The surface this nanobody covers on the cyanobacterial UPF0102 protein PCC7424_1324 spans a helical face, an adjoining hydrophobic loop and the C-terminal tail. All structures and effects on binding described here come from computational prediction, not measurement.

Target sequence: MTTIGELGEKLVSEWLKTQEWSILQHRWRCRWGEIDIISQSTTDHSLAFIEVKTRNSRNWDSDGLLAINEKKQIKLIKSASLFLGEYPSLALFPCRFDVALVSYKKAKSSLSFQGLSEISLGKSVFWEGYQLTLNQYLESAFEVNIEL

Starting nanobody: QVQLQESGGGLVQAGGSLRLSCAASGRTSSITLMGWYRQAPGKEREFVATISRDGSTDYADSVKGRFTISRDNAKNTVYLQMNSLKPEDTAVYYCAARAKLRARDLSGADVPISYWGQGTQVTVSS

Folding the sequences together gives this model.
């Protein structure tokens, strides 16, 4: 059974492939939590650990949705560290943490179709009874200041 | 924060040996992993070998049994002994290191940071 969150993640994954990224993992789980998407750039080989936020468009607040609270940031960093430990061939590539914002609402038309062939930021697609939009993709959604 | 300096590359005949060195300087106590990657002309950069602080090693299948990674902790230096070299080993070899650095603003979280050297050319002739 495909949840709305899973549809949002699929939308982001298909968009990333059009942006010169390979998808390495979906919903990678460890003791610290789950990373929604792990991808690698096909041009510079850097890794992105991606949080996908899928929300109903009725109560959209993109500024609040872009923020990742400190507790979640710590969990993402710990999870990424475990992933790198399990995959030595990837362990030394640079990495970053990204956020994708997806909005949805129920589709007015009930027509089924394959709506993922041309995915652009801000452009709606119709998938599995929903209208989905990748509204924003924020590279390096948080930066970490290092103690000297 | 961390600087890496490779040395030991050069020209060698097939079947020969080379030893690459990578010296680390700066905040070396934060380094948890060091390793080697290589890139041949027209190809993607590929993993060769890693060595962790505790001495655990990993190798690409294409070099197992021929290459040995080792570490001198006193000198903060990692070595790659390359034996039985083949023309397909020709590449620029890059040293890389992973450091875990404490974040100022994340309640003691350690953040993984990567550092890379400039690379050293290895050429294996027929």
């Amino acid at each position: 059974m495909t949840t709305i969150g899973e549809l949002g993640e699929k939308l982001v994954s298909e968009w990333l492939k059009t942006q010169e990224w390979s998808i390495l993992q979906h919903r990678w789980r460890c003791r610290w939590g789950e990373i929604d998407i792990i991808s690698q750039s096909t041009t510079d080989h850097s890794l992105a650990f991606i949080e996908v936020k899928t929300r109903n468009s009725r109560n959209w607040d993109s500024d609040g949705l872009l923020a990742i609270n400190e507790k979640k940031q710590i969990k993402l960093i710990k999870s990424a560290s475990l992933f790198l430990g399990e995959y030595p061939s990837l362990a030394l590539f640079p990495c970053r943490f990204d956020v994708a914002l997806v909005s949805y609402k129920k589709a007015k038309s009930s027509l089924s179709f394959q709506g993922l062939s041309e995915i652009s930021l801000g452009k709606s697609v119709f998938w599995e009874g929903y209208q989905l939009t990748l509204n924003q993709y924020l590279e390096s959604a948080f930066e970490v200041n290092i103690e000297l | 924060q961390v600087q890496l300096q490779e040395s030991g590359g050069g020209l060698v005949q097939a079947g020969g040996s080379l030893r690459l060195s990578c010296a680390a300087s700066g905040r070396t106590s934060s380094i948890t992993l060091m390793g080697w990657y290589r890139q041949a002309p027209g190809k993607e950069r590929e993993f060769v070998a890693t060595i962790s602080r505790d001495g655990s090693t990993d190798y690409a299948d294409s070099v197992k049994g021929r290459f040995t990674i080792s570490r001198d902790n006193a000198k903060n230096t990692v070595y790659l002994q390359m034996n039985s070299l083949k023309p397909e080993d020709t590449a620029v070899y890059y040293c890389a290191a992973r450091a875990k650095l404490r974040a100022r603003d994340l309640s003691g979280a350690d953040v993984p940071i990567s550092y890379w050297g400039q690379g050293t050319q290895v050429t294996v002739s027929s």

Residues are numbered sequentially along each chain, without an antibody numbering scheme. Each trial mutates the running best, which at first is the starting nanobody.

Trial 1 makes V111A in CDR3. Think of it as a predicted downgrade to binding. V111 rests against target I77, V144 and I146, bridging helix and tail. The variant cannot be placed reliably, but alanine is probably too short to fill that hydrophobic space.

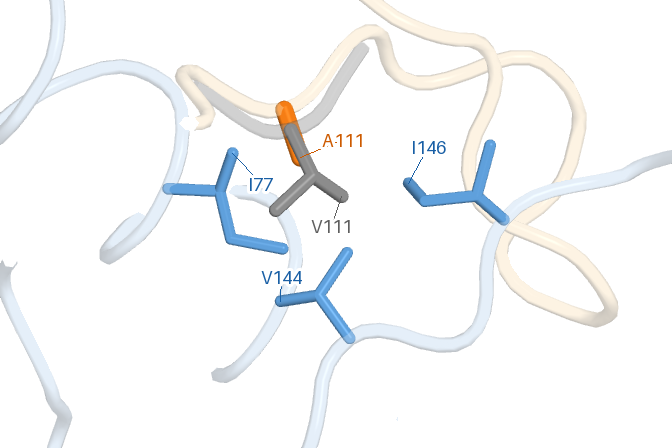
V111A is shown with the old side chain in gray, the new one in orange, and target I77, V144 and I146 in blue. The close-ups each come from a single predicted structure, whose polar contacts are dashed; the text counts only contacts that most of the models share.

Trial 2 pairs R27S in CDR1 with K100V in CDR3. The predicted affinity trails that of the running best by a wide margin. R27 hydrogen-bonds to the backbone of target E147, while K100 has no steady partner. Serine may not reach as far as arginine, but the variant's placement is uncertain and neither mutation is tested alone.

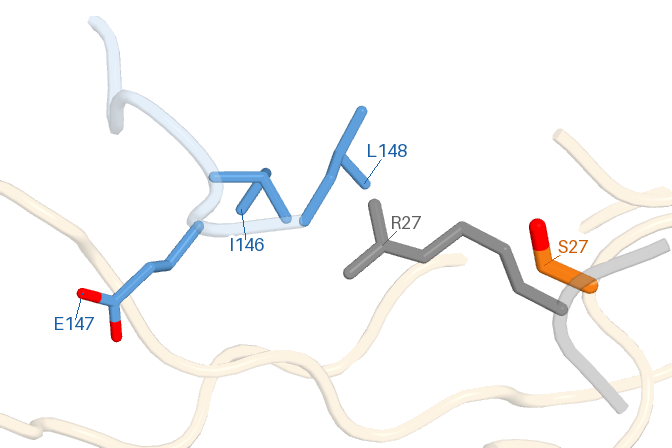
R27S is shown beside target I146, E147 and L148.

Trial 3 combines G35T in CDR1 with L101M and R104I in CDR3. Note that this set greatly weakens predicted affinity. Beforehand, G35 grazes target L92, L101 lies against target I146, and R104 pairs backbone to backbone with target N145. No dependable structure emerges, so the damage cannot be traced to one site.

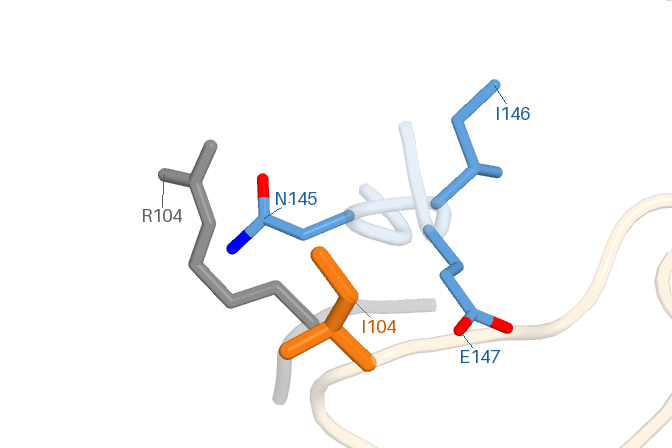
R104I is shown with target N145, I146 and E147.

Trial 4, L106F in CDR3, is predicted to be strongly affinity-lowering. L106 nestles among target E70, Q73, I74 and V144. The variant has no clear binding geometry, but a plausible reading is that a rigid aromatic ring fits poorly where the smaller, branched leucine sits.

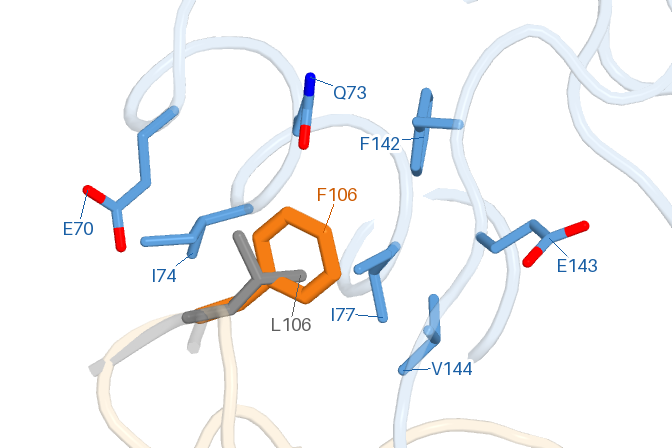
L106F is shown among target residues including E70, Q73, I74 and V144.

After R104Y in trial 5, the binder is expected to hold the target more loosely than the running best does. The backbone bond to target N145 survives, while packing shifts from that residue to target I146 and E147, and binder R27 picks up target L148. New contacts need not be better ones: losing a positive charge near the acidic tail may outweigh them.

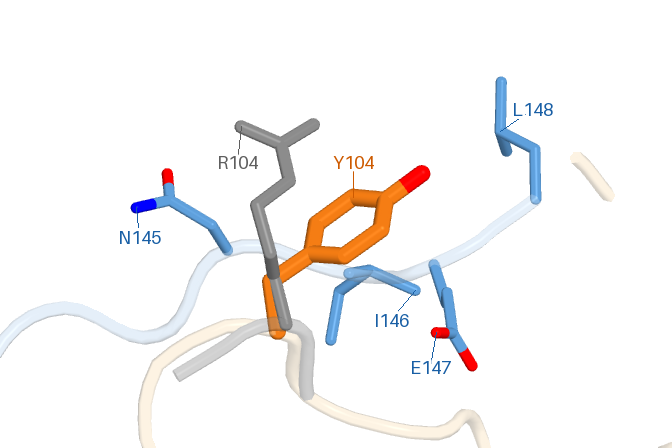
R104Y is shown along target residues N145 to L148.

Trial 6 joins M34T in CDR1 to L106H. The computed outcome is a loss of binding. M34 only brushes target L92, whereas L106 is lodged between the target's helix and tail. Polar histidine may suit that niche poorly, though the variant's position is unresolved and M34T could contribute.

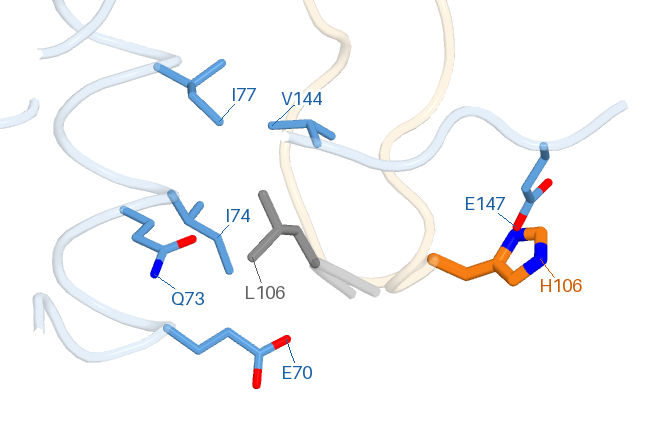
L106H, laid onto the earlier design's pose, is shown near target E70, Q73, I74 and V144.

Trial 7 makes S107G and A109V in CDR3. Think of the pair as a large predicted upgrade to binding. A109 hardly reaches target I74, but V109 settles against target I77 and K78. Position 107 stays in light contact with target I74. Valine's extra hydrophobic bulk is the likelier cause, although glycine may also help the loop bend. Both mutations are carried forward.

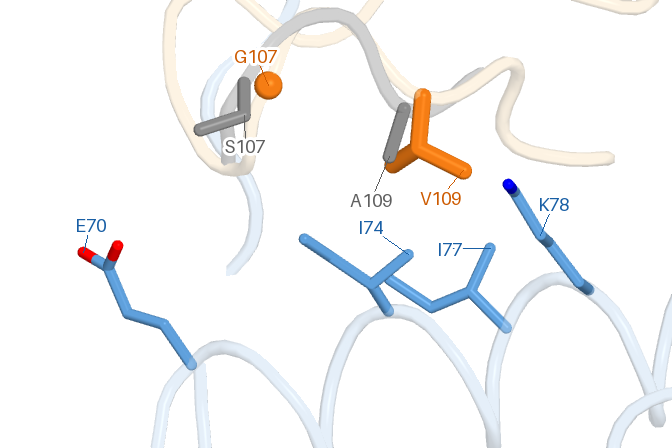
A109V and S107G are shown with target E70, I74, I77 and K78.

Trial 8 makes R102N in CDR3. Its predicted affinity trails that of the new running best. N102 keeps the backbone bond to target E147 but loses arginine's packing against it. Binder D105 gains a hydrogen bond to target N145, and V109 reaches target I74, apparently without making up for the loss of a long, positive side chain beside a glutamate.

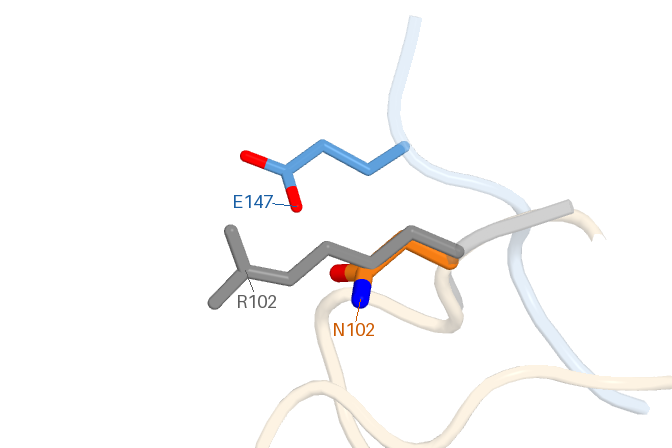
R102N is shown next to target E147.

Trial 9 introduces A103N and D110W in CDR3. Note that together they weaken predicted affinity. Where A103 skims the tail, N103 contacts target V144 and bonds to the backbone of target N145. However, binder R104 loses its hold on that same residue, and L106 loses target V144. W110, like the aspartate, scarcely meets target I77 and S81. The new tail contacts may displace better ones.

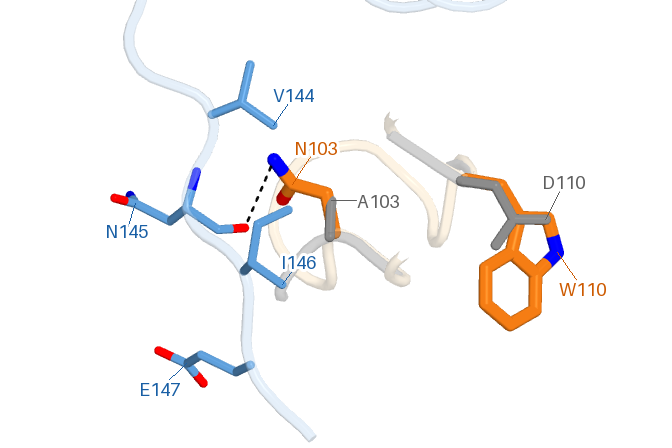
A103N and D110W are shown with target residues V144 to E147.

The trial 10 variant, L106Y with S114A in CDR3, is modelled as strongly affinity-lowering. No trustworthy arrangement is found for it. Tyrosine may crowd the leucine's site by target Q73 and I74, and alanine lacks the hydroxyl with which S114 bonds to the backbone of target L92 and F93. Either could be costly.

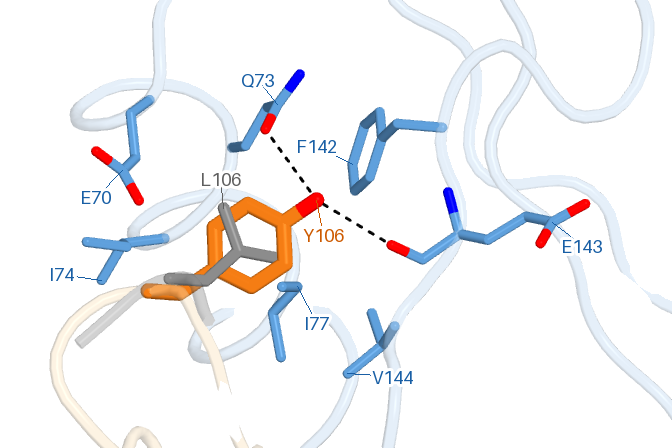
L106Y is shown among target residues including E70, Q73, I74 and V144.

After A103V and D105N in trial 11, the binder is predicted to hold on far more loosely than the running best does. Both original CDR3 residues touch the tail lightly. V103 now presses on target V144, while N105 remains peripheral. Binder R104 gains a salt bridge to target E147 but loses its backbone bond to target N145, and R102 loses packing on target E147. As in trial 9, a larger residue at 103 may disturb the backbone pairing.

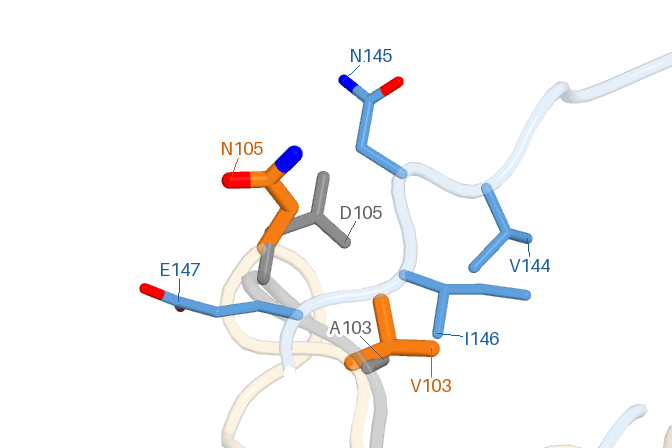
A103V and D105N are shown along target residues V144 to E147.

Trial 12 makes L101F. The computed outcome is no real change in binding. Either side chain lies against target I146, which trades a contact with binder V111 for one with I113. The site seems to accept a larger hydrophobic group without rewarding it, and leucine stays.

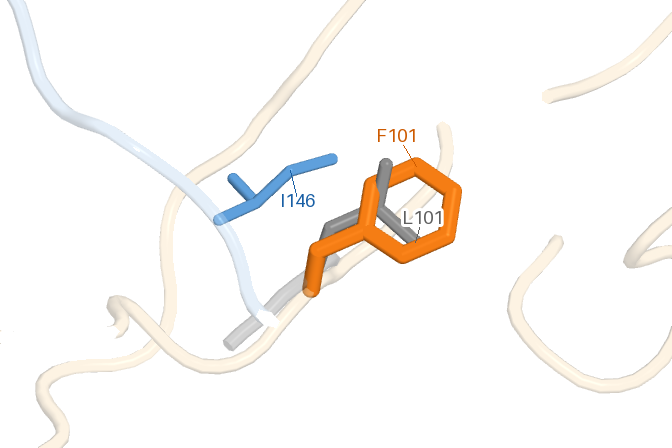
L101F is shown beside target I146.

Trial 13 combines R104S and G107L. Think of this as a predicted downgrade to binding. S104 keeps the backbone pairing with target N145, adds another bond to it and contacts target E147, while L107 only skirts target E70 and I74. These contacts do not explain the decline, though, as with R104Y, a positive charge is gone.

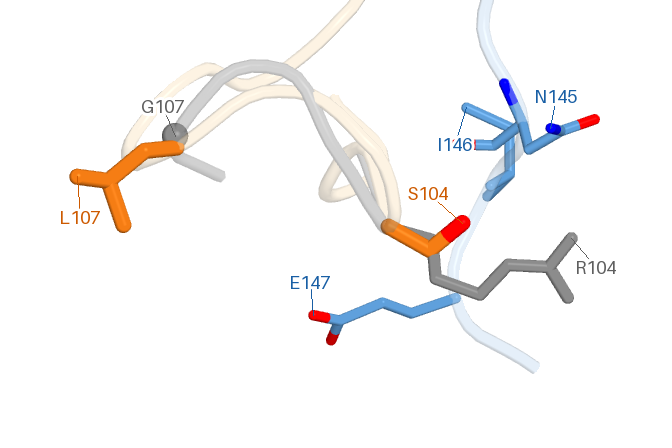
R104S and G107L are shown with target N145, I146 and E147.

Trial 14 makes A96I, L101Y and L106V in CDR3. The expected affinity falls far behind that of the running best. All three original residues make hydrophobic contacts: A96 with target L92, L101 with target I146, and L106 with target I74 and its neighbours. Reshaping them together may spoil the fit, but the modelled complex is too uncertain to show where.

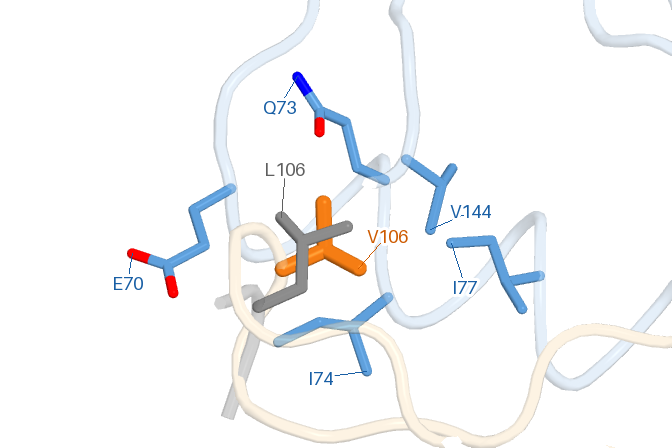
L106V is shown with target E70, Q73, I74, I77 and V144.

Trial 15 makes R98K in CDR3. Note that it improves predicted affinity. R98 leans on target L84 and bonds to its backbone. K98 instead bonds to the backbone of target A91 and F93 and lies against target L92, while binder S114 gains contact with target P94. The charge is unchanged, so lysine's compact tip probably fits the loop's carbonyl oxygens better. K98 is carried forward.

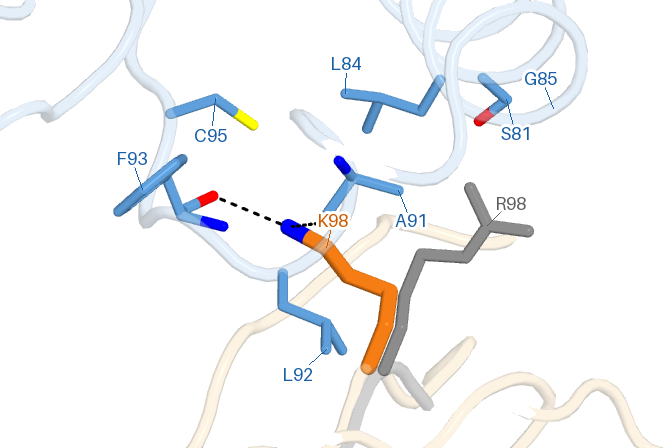
R98K is shown among target residues including L84, A91, L92 and F93.

The trial 16 variant, carrying K100L, D105N and G107K, is predicted to be affinity-enhancing. N105 turns a glancing contact into hydrogen bonds with the backbone of target E143 and N145. K107 lies along target E70 and I74, which glycine hardly reached, while binder L106 gives up target E70 and V144. Position 100 remains marginal near target S81. Removing a negative charge by the acidic tail and adding a positive one by target E70 may both help, but no mutation is isolated, and D105N also appears in the unfavorable trial 11. All three are kept.

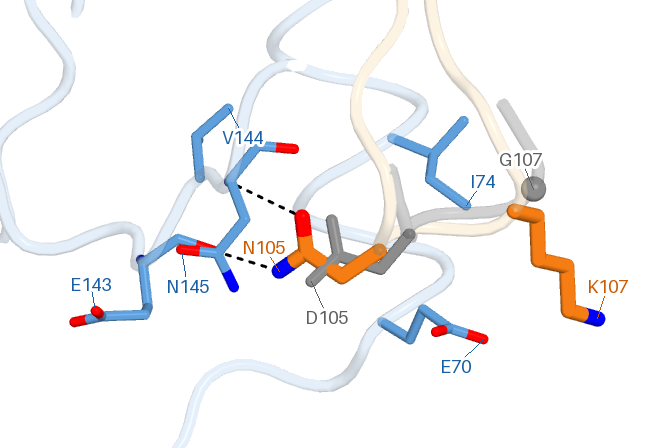
D105N and G107K are shown with target E70, I74, E143, V144 and N145.

After S114E in trial 17, the binder is expected to hold the target much more loosely than the running best does. Glutamate still touches target P94 but loses serine's bonds to the backbone of target L92 and F93, and binder K107 loses its helix contacts. A carboxylate cannot donate hydrogen bonds as a hydroxyl does, which probably makes it a poor match here.

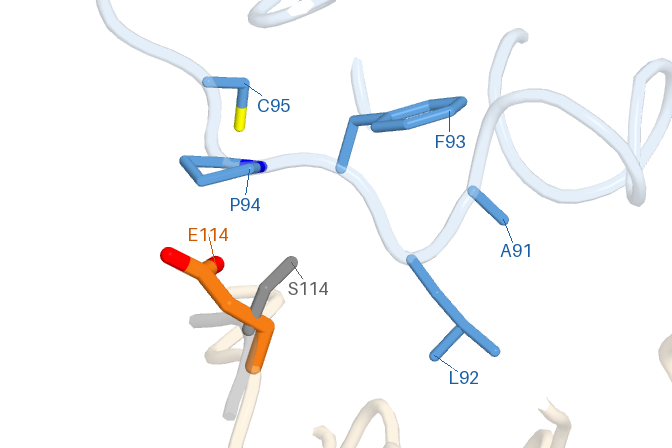
S114E is shown beside target residues A91 to C95.

The overall best is the trial 16 design, predicted to bind far better than the start. Its net mutations are R98K, K100L, D105N, S107K and A109V.

Final sequence: QVQLQESGGGLVQAGGSLRLSCAASGRTSSITLMGWYRQAPGKEREFVATISRDGSTDYADSVKGRFTISRDNAKNTVYLQMNSLKPEDTAVYYCAAKALLRARNLKGVDVPISYWGQGTQVTVSS

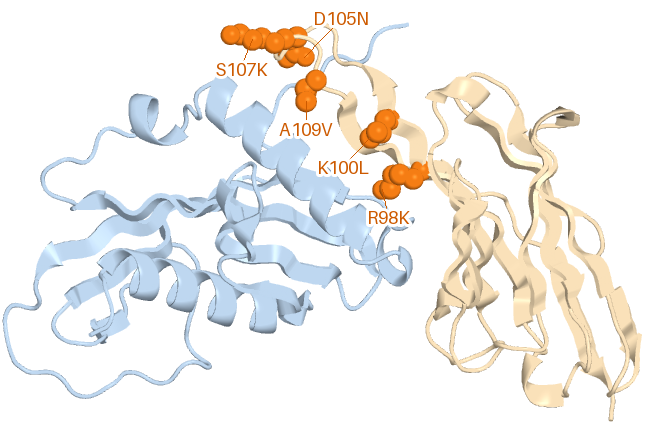
The final complex shows the target in pale blue and the binder in pale orange, with side chains that differ from the start as orange spheres.

The predictions favor a binder that engages all three parts of this surface. Along the target helix, they favor aliphatic side chains: leucine at binder position 106, valine at 109, and valine at 111 reaching to the tail. Lysine at 107 belongs to the best combination. Around target L92 and F93, they favor the hydrogen-bond donors K98 and S114, flanked by the binder's framework aromatics Y37 and W116, which no trial varies.

Along the target tail, the predictions favor backbone pairing through binder R102 and R104 with both arginines retained, a small residue at 103, and leucine or phenylalanine at 101, with R27 and N105 supplying further hydrogen bonds. They argue against shrinking V111, putting an acid at 114, or adding contacts at the expense of the tail pairing. Every variant that replaces L106 is also predicted to bind more weakly, though only phenylalanine is tested on its own.